Scientist: The target is a four helix bundle protein from Streptococcus.

Target sequence: MKFHTHTDFDKSHLTFYDCQIIHEQILDSSNKLDNEFQEYWKELLTSCIEYTEARAKWLLLSREEKMNFDSTRTTIHNKVIHNLKLIRALALENNKDCSWYEKFQEDRKRIGDFANYLVYSYAINAR

Starting minibinder sequence: MKRAKKLLEELKKKYDTFSPEQRIAYKLLKAEYQALERDPNPDPADIEFVADFLEIMVKKVNAQ

Modelled complex:
Amino acid sequence: MKFHTHTDFDKSHLTFYDCQIIHEQILDSSNKLDNEFQEYWKELLTSCIEYTEARAKWLLLSREEKMNFDSTRTTIHNKVIHNLKLIRALALENNKDCSWYEKFQEDRKRIGDFANYLVYSYAINAR
Amino acid sequence: MKRAKKLLEELKKKYDTFSPEQRIAYKLLKAEYQALERDPNPDPADIEFVADFLEIMVKKVNAQ
Repeated sequence: MKFHTHTDFDKSHLTFYDCQIIHEQILDSSNKLDNEFQEYWKELLTSCIEYTEARAKWLLLSREEKMNFDSTRTTIHNKVIHNLKLIRALALENNKDCSWYEKFQEDRKRIGDFANYLVYSYAINAR
Repeated sequence: MKRAKKLLEELKKKYDTFSPEQRIAYKLLKAEYQALERDPNPDPADIEFVADFLEIMVKKVNAQ
């Protein structure tokens, strides 16, 4: 018998505030001037843009079309996850805090919330 | 949903002033809003997420 109901782990949502904290924690645990971090951050943002564009398309699809698009969504989610793991690995390598990664709980919706957060924040502040 | 709708309508009035990046953000936030509007039981947290970013974008657009 499970101690936690499935709903505790299926509450798969990061608030705006949660995303803001994660973003700040990543930046605090990283050397912004490091070329490797800058490269991984660029790759992360690229994959997040791809995710948000795919999600916008997905939202407009019929039920049948959504089912056919599901493997593409999974591939794009996995790119975002991969890039977050690279940044985590760099933090670990440098003996920096990487506990922010645990807030995603390996949940695609939480990853997607953060991806949307980064893209919206980028777009609002872009020149 | 009322807050998000108001903010989205305010942004629509200023669409011609958007940067290319802001146009992308507007279209994505609008898509999220429309999906929430069609949902018979939307998660209030999703509504607040969209509204918070719409509010931030309105403030940015009005200040530029």

All structures and binding effects discussed here are computed predictions, not measurements.

What does D46->Y, in the binder's third helix, do in the first trial?

Colleague: Predicted binding is about the same, so the starting sequence remains the working design. The aspartate hydrogen-bonds to target H13 and forms a salt bridge with K109, but sits near the negative D113. Tyrosine instead rests against H13 and hydrogen-bonds to target R55. The gains and losses may cancel.

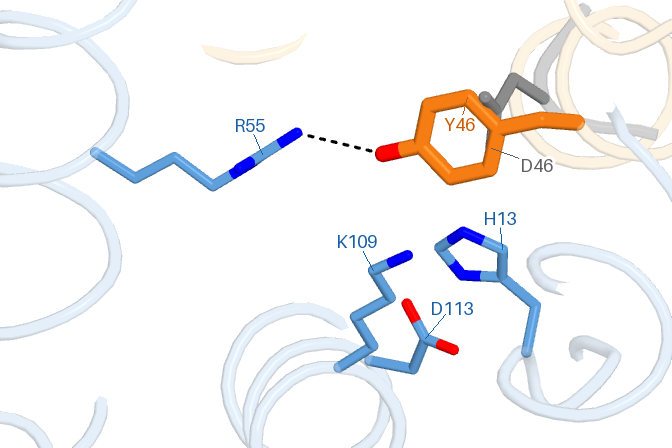
D46->Y with target H13, R55, K109 and D113, showing the old side chain in gray, the new in orange and target residues in blue. Each close-up shows one of several predicted models, with close polar atoms joined by dashes; the discussion ignores those that don't recur across predictions.

Scientist: What about E32->R, in the second helix?

Colleague: The predicted effect is neutral, and E32 stays. Glutamate forms a salt bridge with target R55, touches L59 and hydrogen-bonds to N116. Arginine gives these up and puts positive charge near target R55 and K109. The contacts don't explain why that is tolerated.

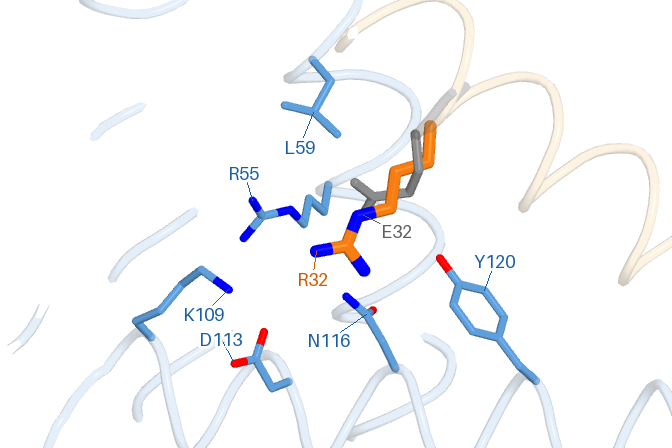
E32->R with target R55, L59, K109, D113, N116 and Y120.

Scientist: And A35->M, a turn further along?

Colleague: It is neither superior nor inferior by the score, so alanine stays. Both side chains lie against target L59, and the longer methionine finds no additional partner.

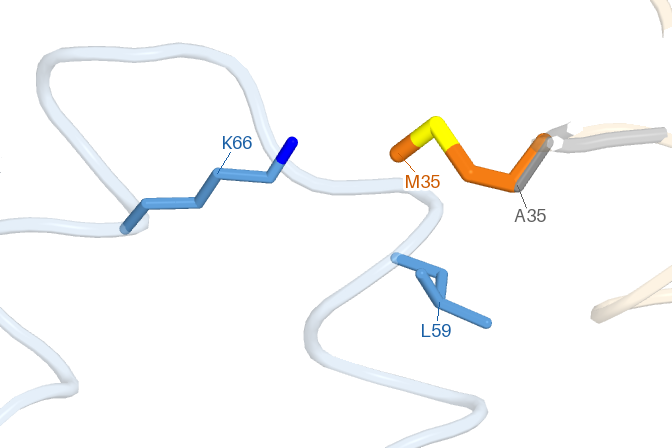
A35->M with target L59 and K66.

Scientist: How does E32->L fare?

Colleague: It is predicted to bind far worse and is dropped. The model cannot place this binder reliably, so its contacts are unknown. Since arginine is tolerated, I infer that the site beside target R55 and N116 suits a long, polar side chain of either charge better than a hydrophobic one.

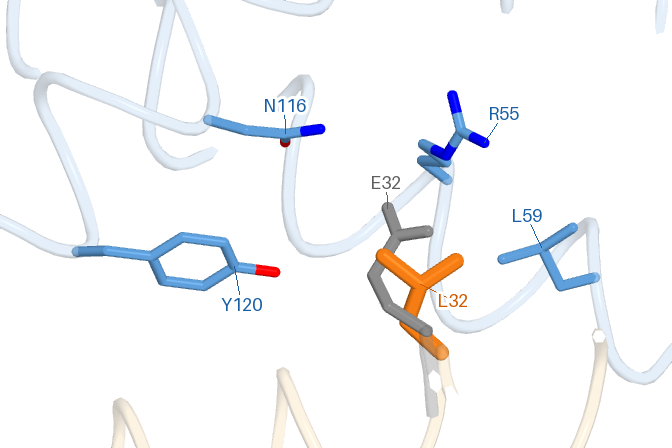
E32->L with target R55, L59, N116 and Y120.

Scientist: What happens with Q22->L, early in the second helix?

Colleague: Predicted binding hardly moves, and glutamine is retained. In this design either residue only grazes target A123 and I124, so leucine probably buries little of its nonpolar surface.

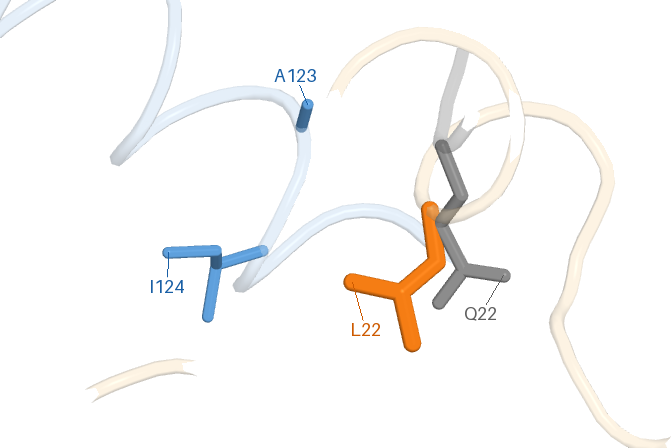
Q22->L with target A123 and I124.

Scientist: And K60->W, near the binder's C-terminus?

Colleague: That variant is a poorer predicted binder and is set aside. Lysine lies against target I124, whereas the tryptophan variant has no dependable docking arrangement. The rigid ring may be too bulky here, though there are no contacts to confirm it.

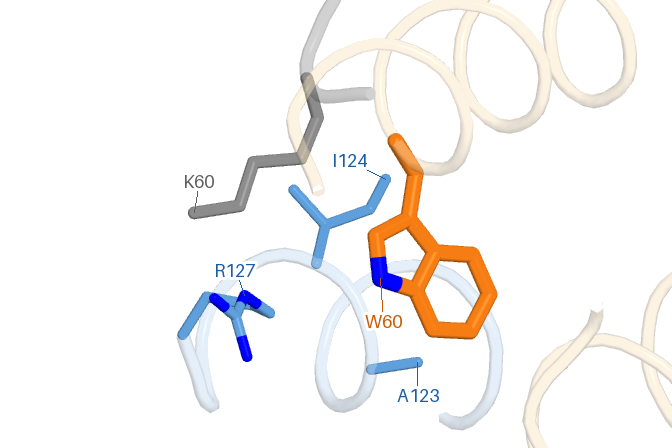
K60->W with target A123, I124 and R127.

Scientist: What does I56->Y do in the third helix?

Colleague: It is predicted to bind far better and becomes the working design. Isoleucine contacts target F16 and I124. Tyrosine keeps both and adds a hydrogen bond to target N125. Its ring plausibly preserves the hydrophobic packing while its hydroxyl reaches a polar partner. Nearby, binder F49 gains target C19 and loses Y120.

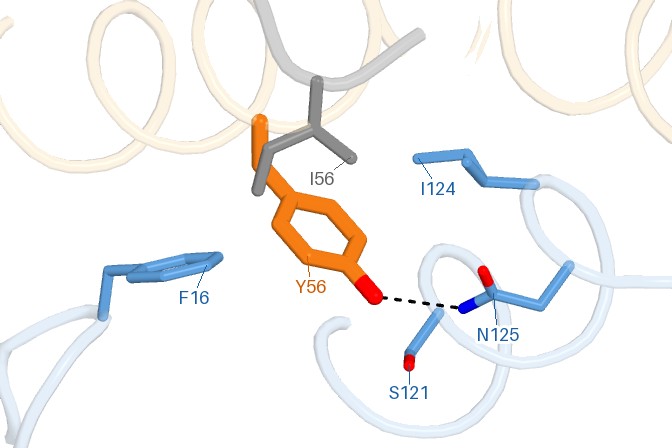
I56->Y with target F16, S121, I124 and N125.

Scientist: On that background, what about E21->V in the second helix?

Colleague: The predicted effect is negative, so E21 stays. Both residues touch target A123 and A126, leaving no explanation in the contacts. Valine's weaker preference for helices could contribute.

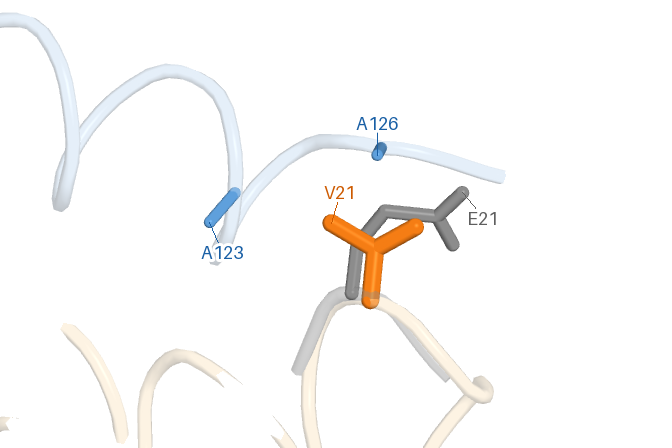
E21->V with target A123 and A126.

Scientist: And D52->N, in the third helix?

Colleague: It is inferior by the score and is not kept. Aspartate sits against target F16, and asparagine touches both F16 and Y17. The two are similar in size, so the lost negative charge may matter more than the added contact, although no salt bridge to the target is apparent.

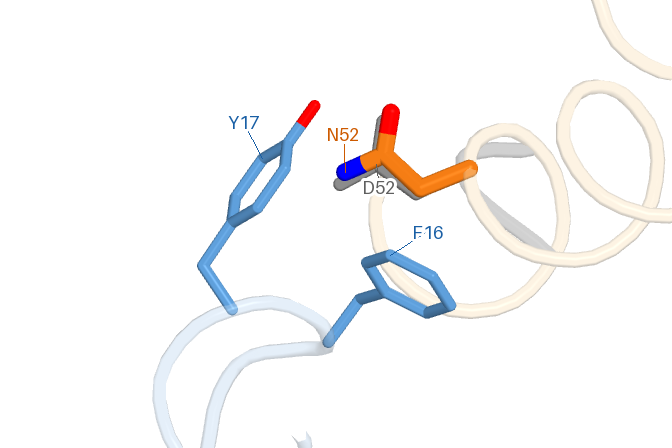
D52->N with target F16 and Y17.

Scientist: What comes of A45->G, near the start of that helix?

Colleague: This mutation is predicted to improve binding and joins Y56 in the working design. Alanine touches H13 in a target loop, while glycine has no persistent target contact. Binder F49 also loses target C19. Lost contacts don't explain a gain, but removing the methyl group might let the helix end settle more comfortably beside the loop.

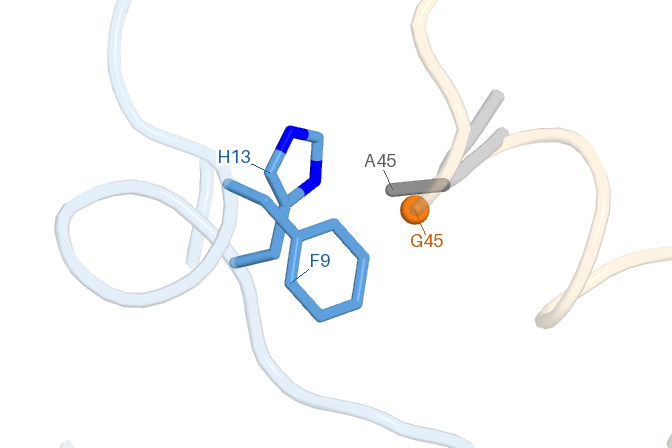
A45->G with target F9 and H13.

Scientist: How does K60->V compare?

Colleague: It is predicted to bind about equally well, so lysine remains. Lysine now contacts target I124 and N125, and valine keeps only I124. That suggests nonpolar contact with I124 matters more than the positive charge.

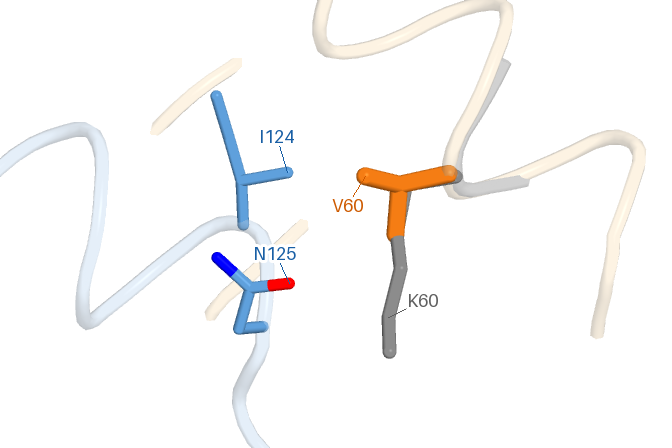
K60->V with target I124 and N125.

Scientist: What about G45->K?

Colleague: It is predicted to impair binding, and glycine stays. Lysine makes a salt bridge with target D10 and restores contact with H13, while binder F49 regains target C19. Yet both alanine and lysine touch H13 and both trail glycine, which suggests a side chain here costs more than its contacts return.

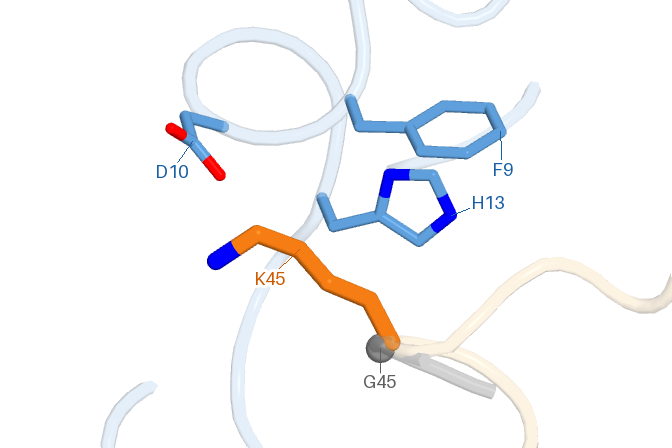
G45->K with target F9, D10 and H13.

Scientist: And D52->A?

Colleague: This is a much poorer predicted binder, so D52 is retained. Alanine still touches target F16, but binder F49 shifts from F16 toward target N116 and Y117. Binder L28 loses target T52, and binder E32 loses a hydrogen bond to target Y120. Together with the asparagine result, this hints that the carboxylate helps maintain the binding geometry.

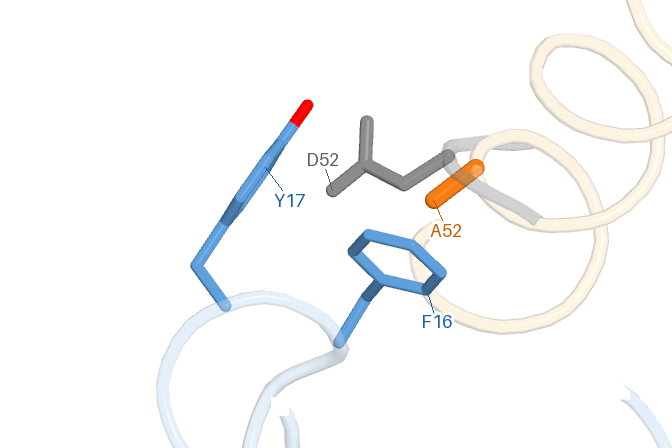
D52->A with target F16 and Y17.

Scientist: What does the neighboring mutation F53->W do?

Colleague: The predicted effect is strongly negative, and it is discarded. Phenylalanine sits among target F16, Y117, Y120, S121 and I124. Tryptophan meets the same residues, while binder E32 loses its hydrogen bond to Y120. The larger ring may crowd this site.

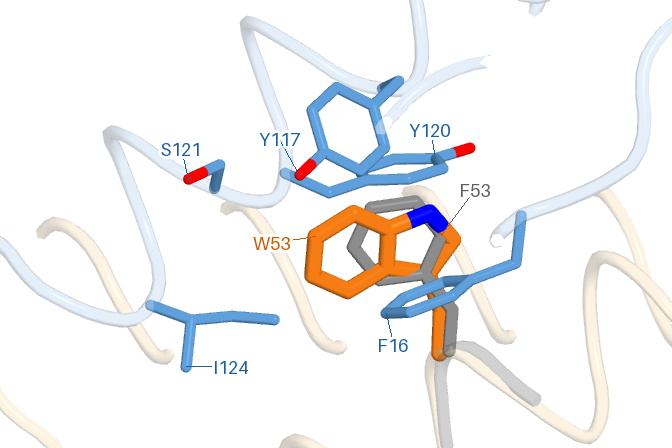
F53->W with target F16, Y117, Y120, S121 and I124.

Scientist: How about K60->S?

Colleague: It is predicted to bind worse, so lysine stays. Serine only brushes target I124, N125 and R127, where lysine rests against the first two. Given that valine is tolerated and tryptophan is not, the position seems to need a moderate amount of aliphatic surface.

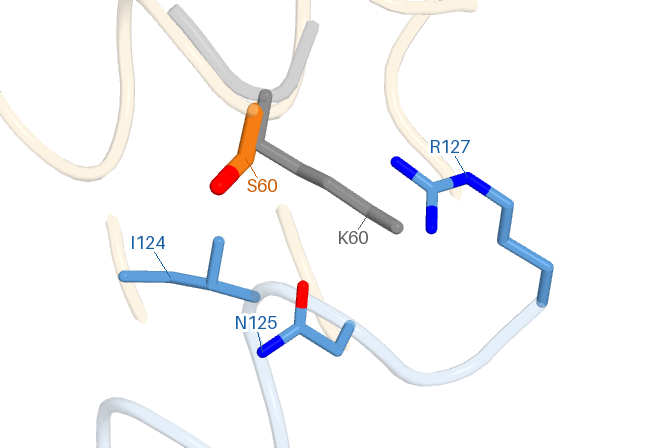
K60->S with target I124, N125 and R127.

Scientist: And L29->V, in the second helix?

Colleague: It is far inferior by the score and is not carried forward. Both residues contact target Y120. With valine, however, binder Q22 loses the packing and the hydrogen bond to the backbone that it now has at target I124, and binder E32 loses packing against target R55. The shorter, beta-branched side chain may alter how the whole helix sits.

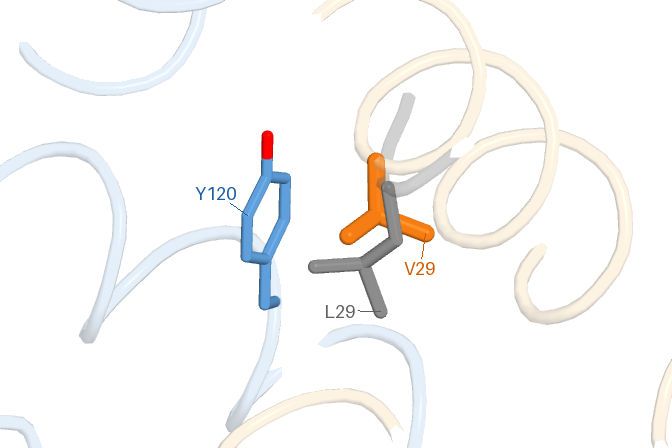
L29->V with target Y120.

Scientist: What happens with F53->A?

Colleague: It is a better predicted binder and becomes the working design. Alanine keeps target F16 and Y120 but gives up Y117, S121 and I124. Meanwhile binder F49 gains target C19, Y117 and Y120. I infer that a small residue lets F49 settle in, which also fits the tryptophan result. Binder E32 loses its hydrogen bond to Y120 here too, so that bond appears dispensable.

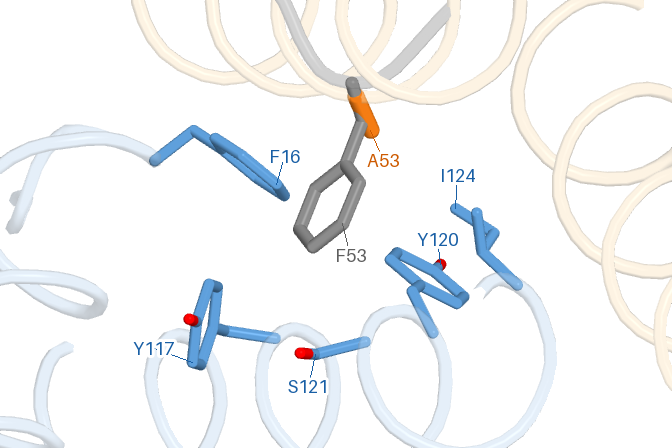
F53->A with target F16, Y117, Y120, S121 and I124.

Scientist: What about I24->K, in the second helix?

Colleague: Predicted binding is essentially unchanged, and isoleucine stays. Neither residue makes lasting contact with the target, which probably explains why such different side chains are tolerated.

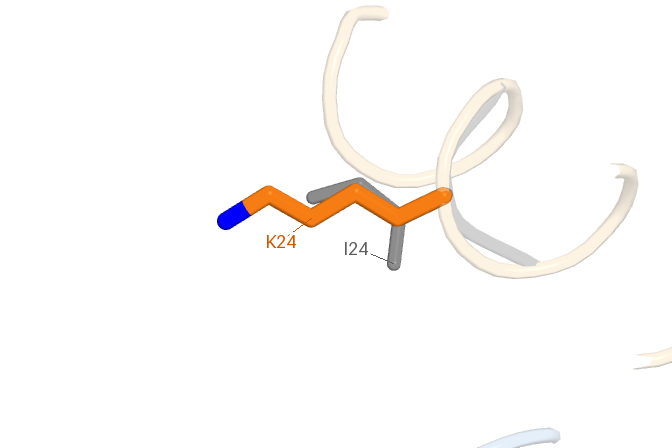
I24->K, with no target residue close enough to draw.

Scientist: And K60->V on the present working design?

Colleague: The two are again about level by the score, so K60 remains. As before, valine holds on to target I124 and loses N125. A new contact between binder A25 and target A123 brings no clear benefit.

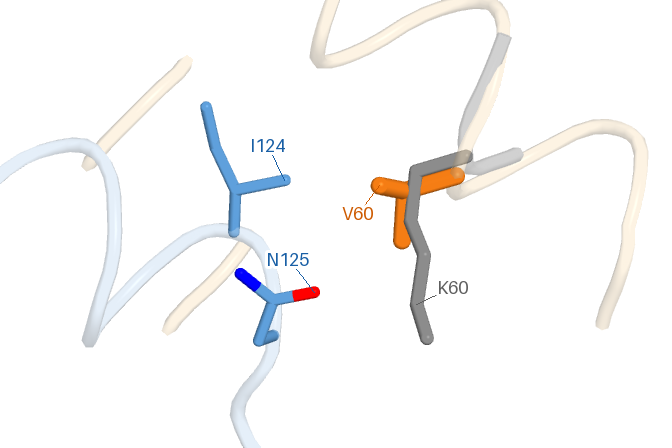
K60->V with target I124 and N125.

Scientist: Which design comes out best overall?

Colleague: The one carrying A45->G + F53->A + I56->Y, which is predicted to bind far better than the start and has a confidently modelled interface.

Its sequence is: MKRAKKLLEELKKKYDTFSPEQRIAYKLLKAEYQALERDPNPDPGDIEFVADALEYMVKKVNAQ

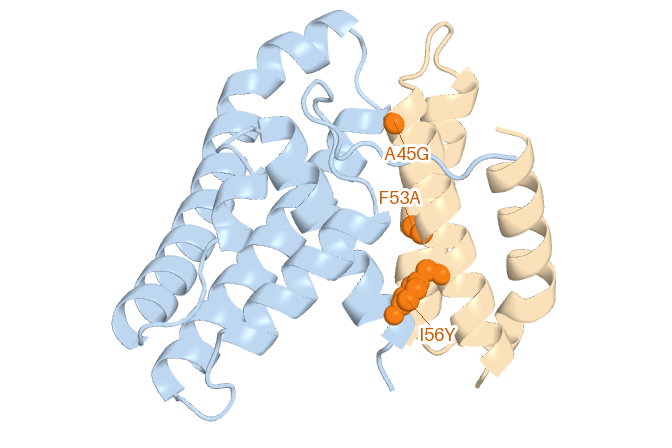
The final complex, with the target pale blue, the binder pale orange and the side chains that differ from the start as orange spheres.

Scientist: So what does this target want from a binder?

Colleague: The predictions favor two helices covering the hydrophobic surface formed by target F16, Y117, Y120 and I124. On the binder's third helix, F49 lies across much of that surface, with a small residue at 53 apparently leaving it room. Tyrosine at 56 combines packing with a hydrogen bond to target N125. Binder position 45 does best with glycine, 52 with aspartate, and 60 with lysine or valine against target I124.

On the second helix, they favor glutamate at 21, leucine at 29 against target Y120, and a long, charged residue at 32 near target R55.

They disfavor tryptophan at binder positions 53 and 60, serine at 60, valine at 21 or 29, leucine at 32, lysine at 45, and loss of the carboxylate at 52. Across these variants, how well the side chains fit together appears to matter more for predicted binding than adding contacts at any one position.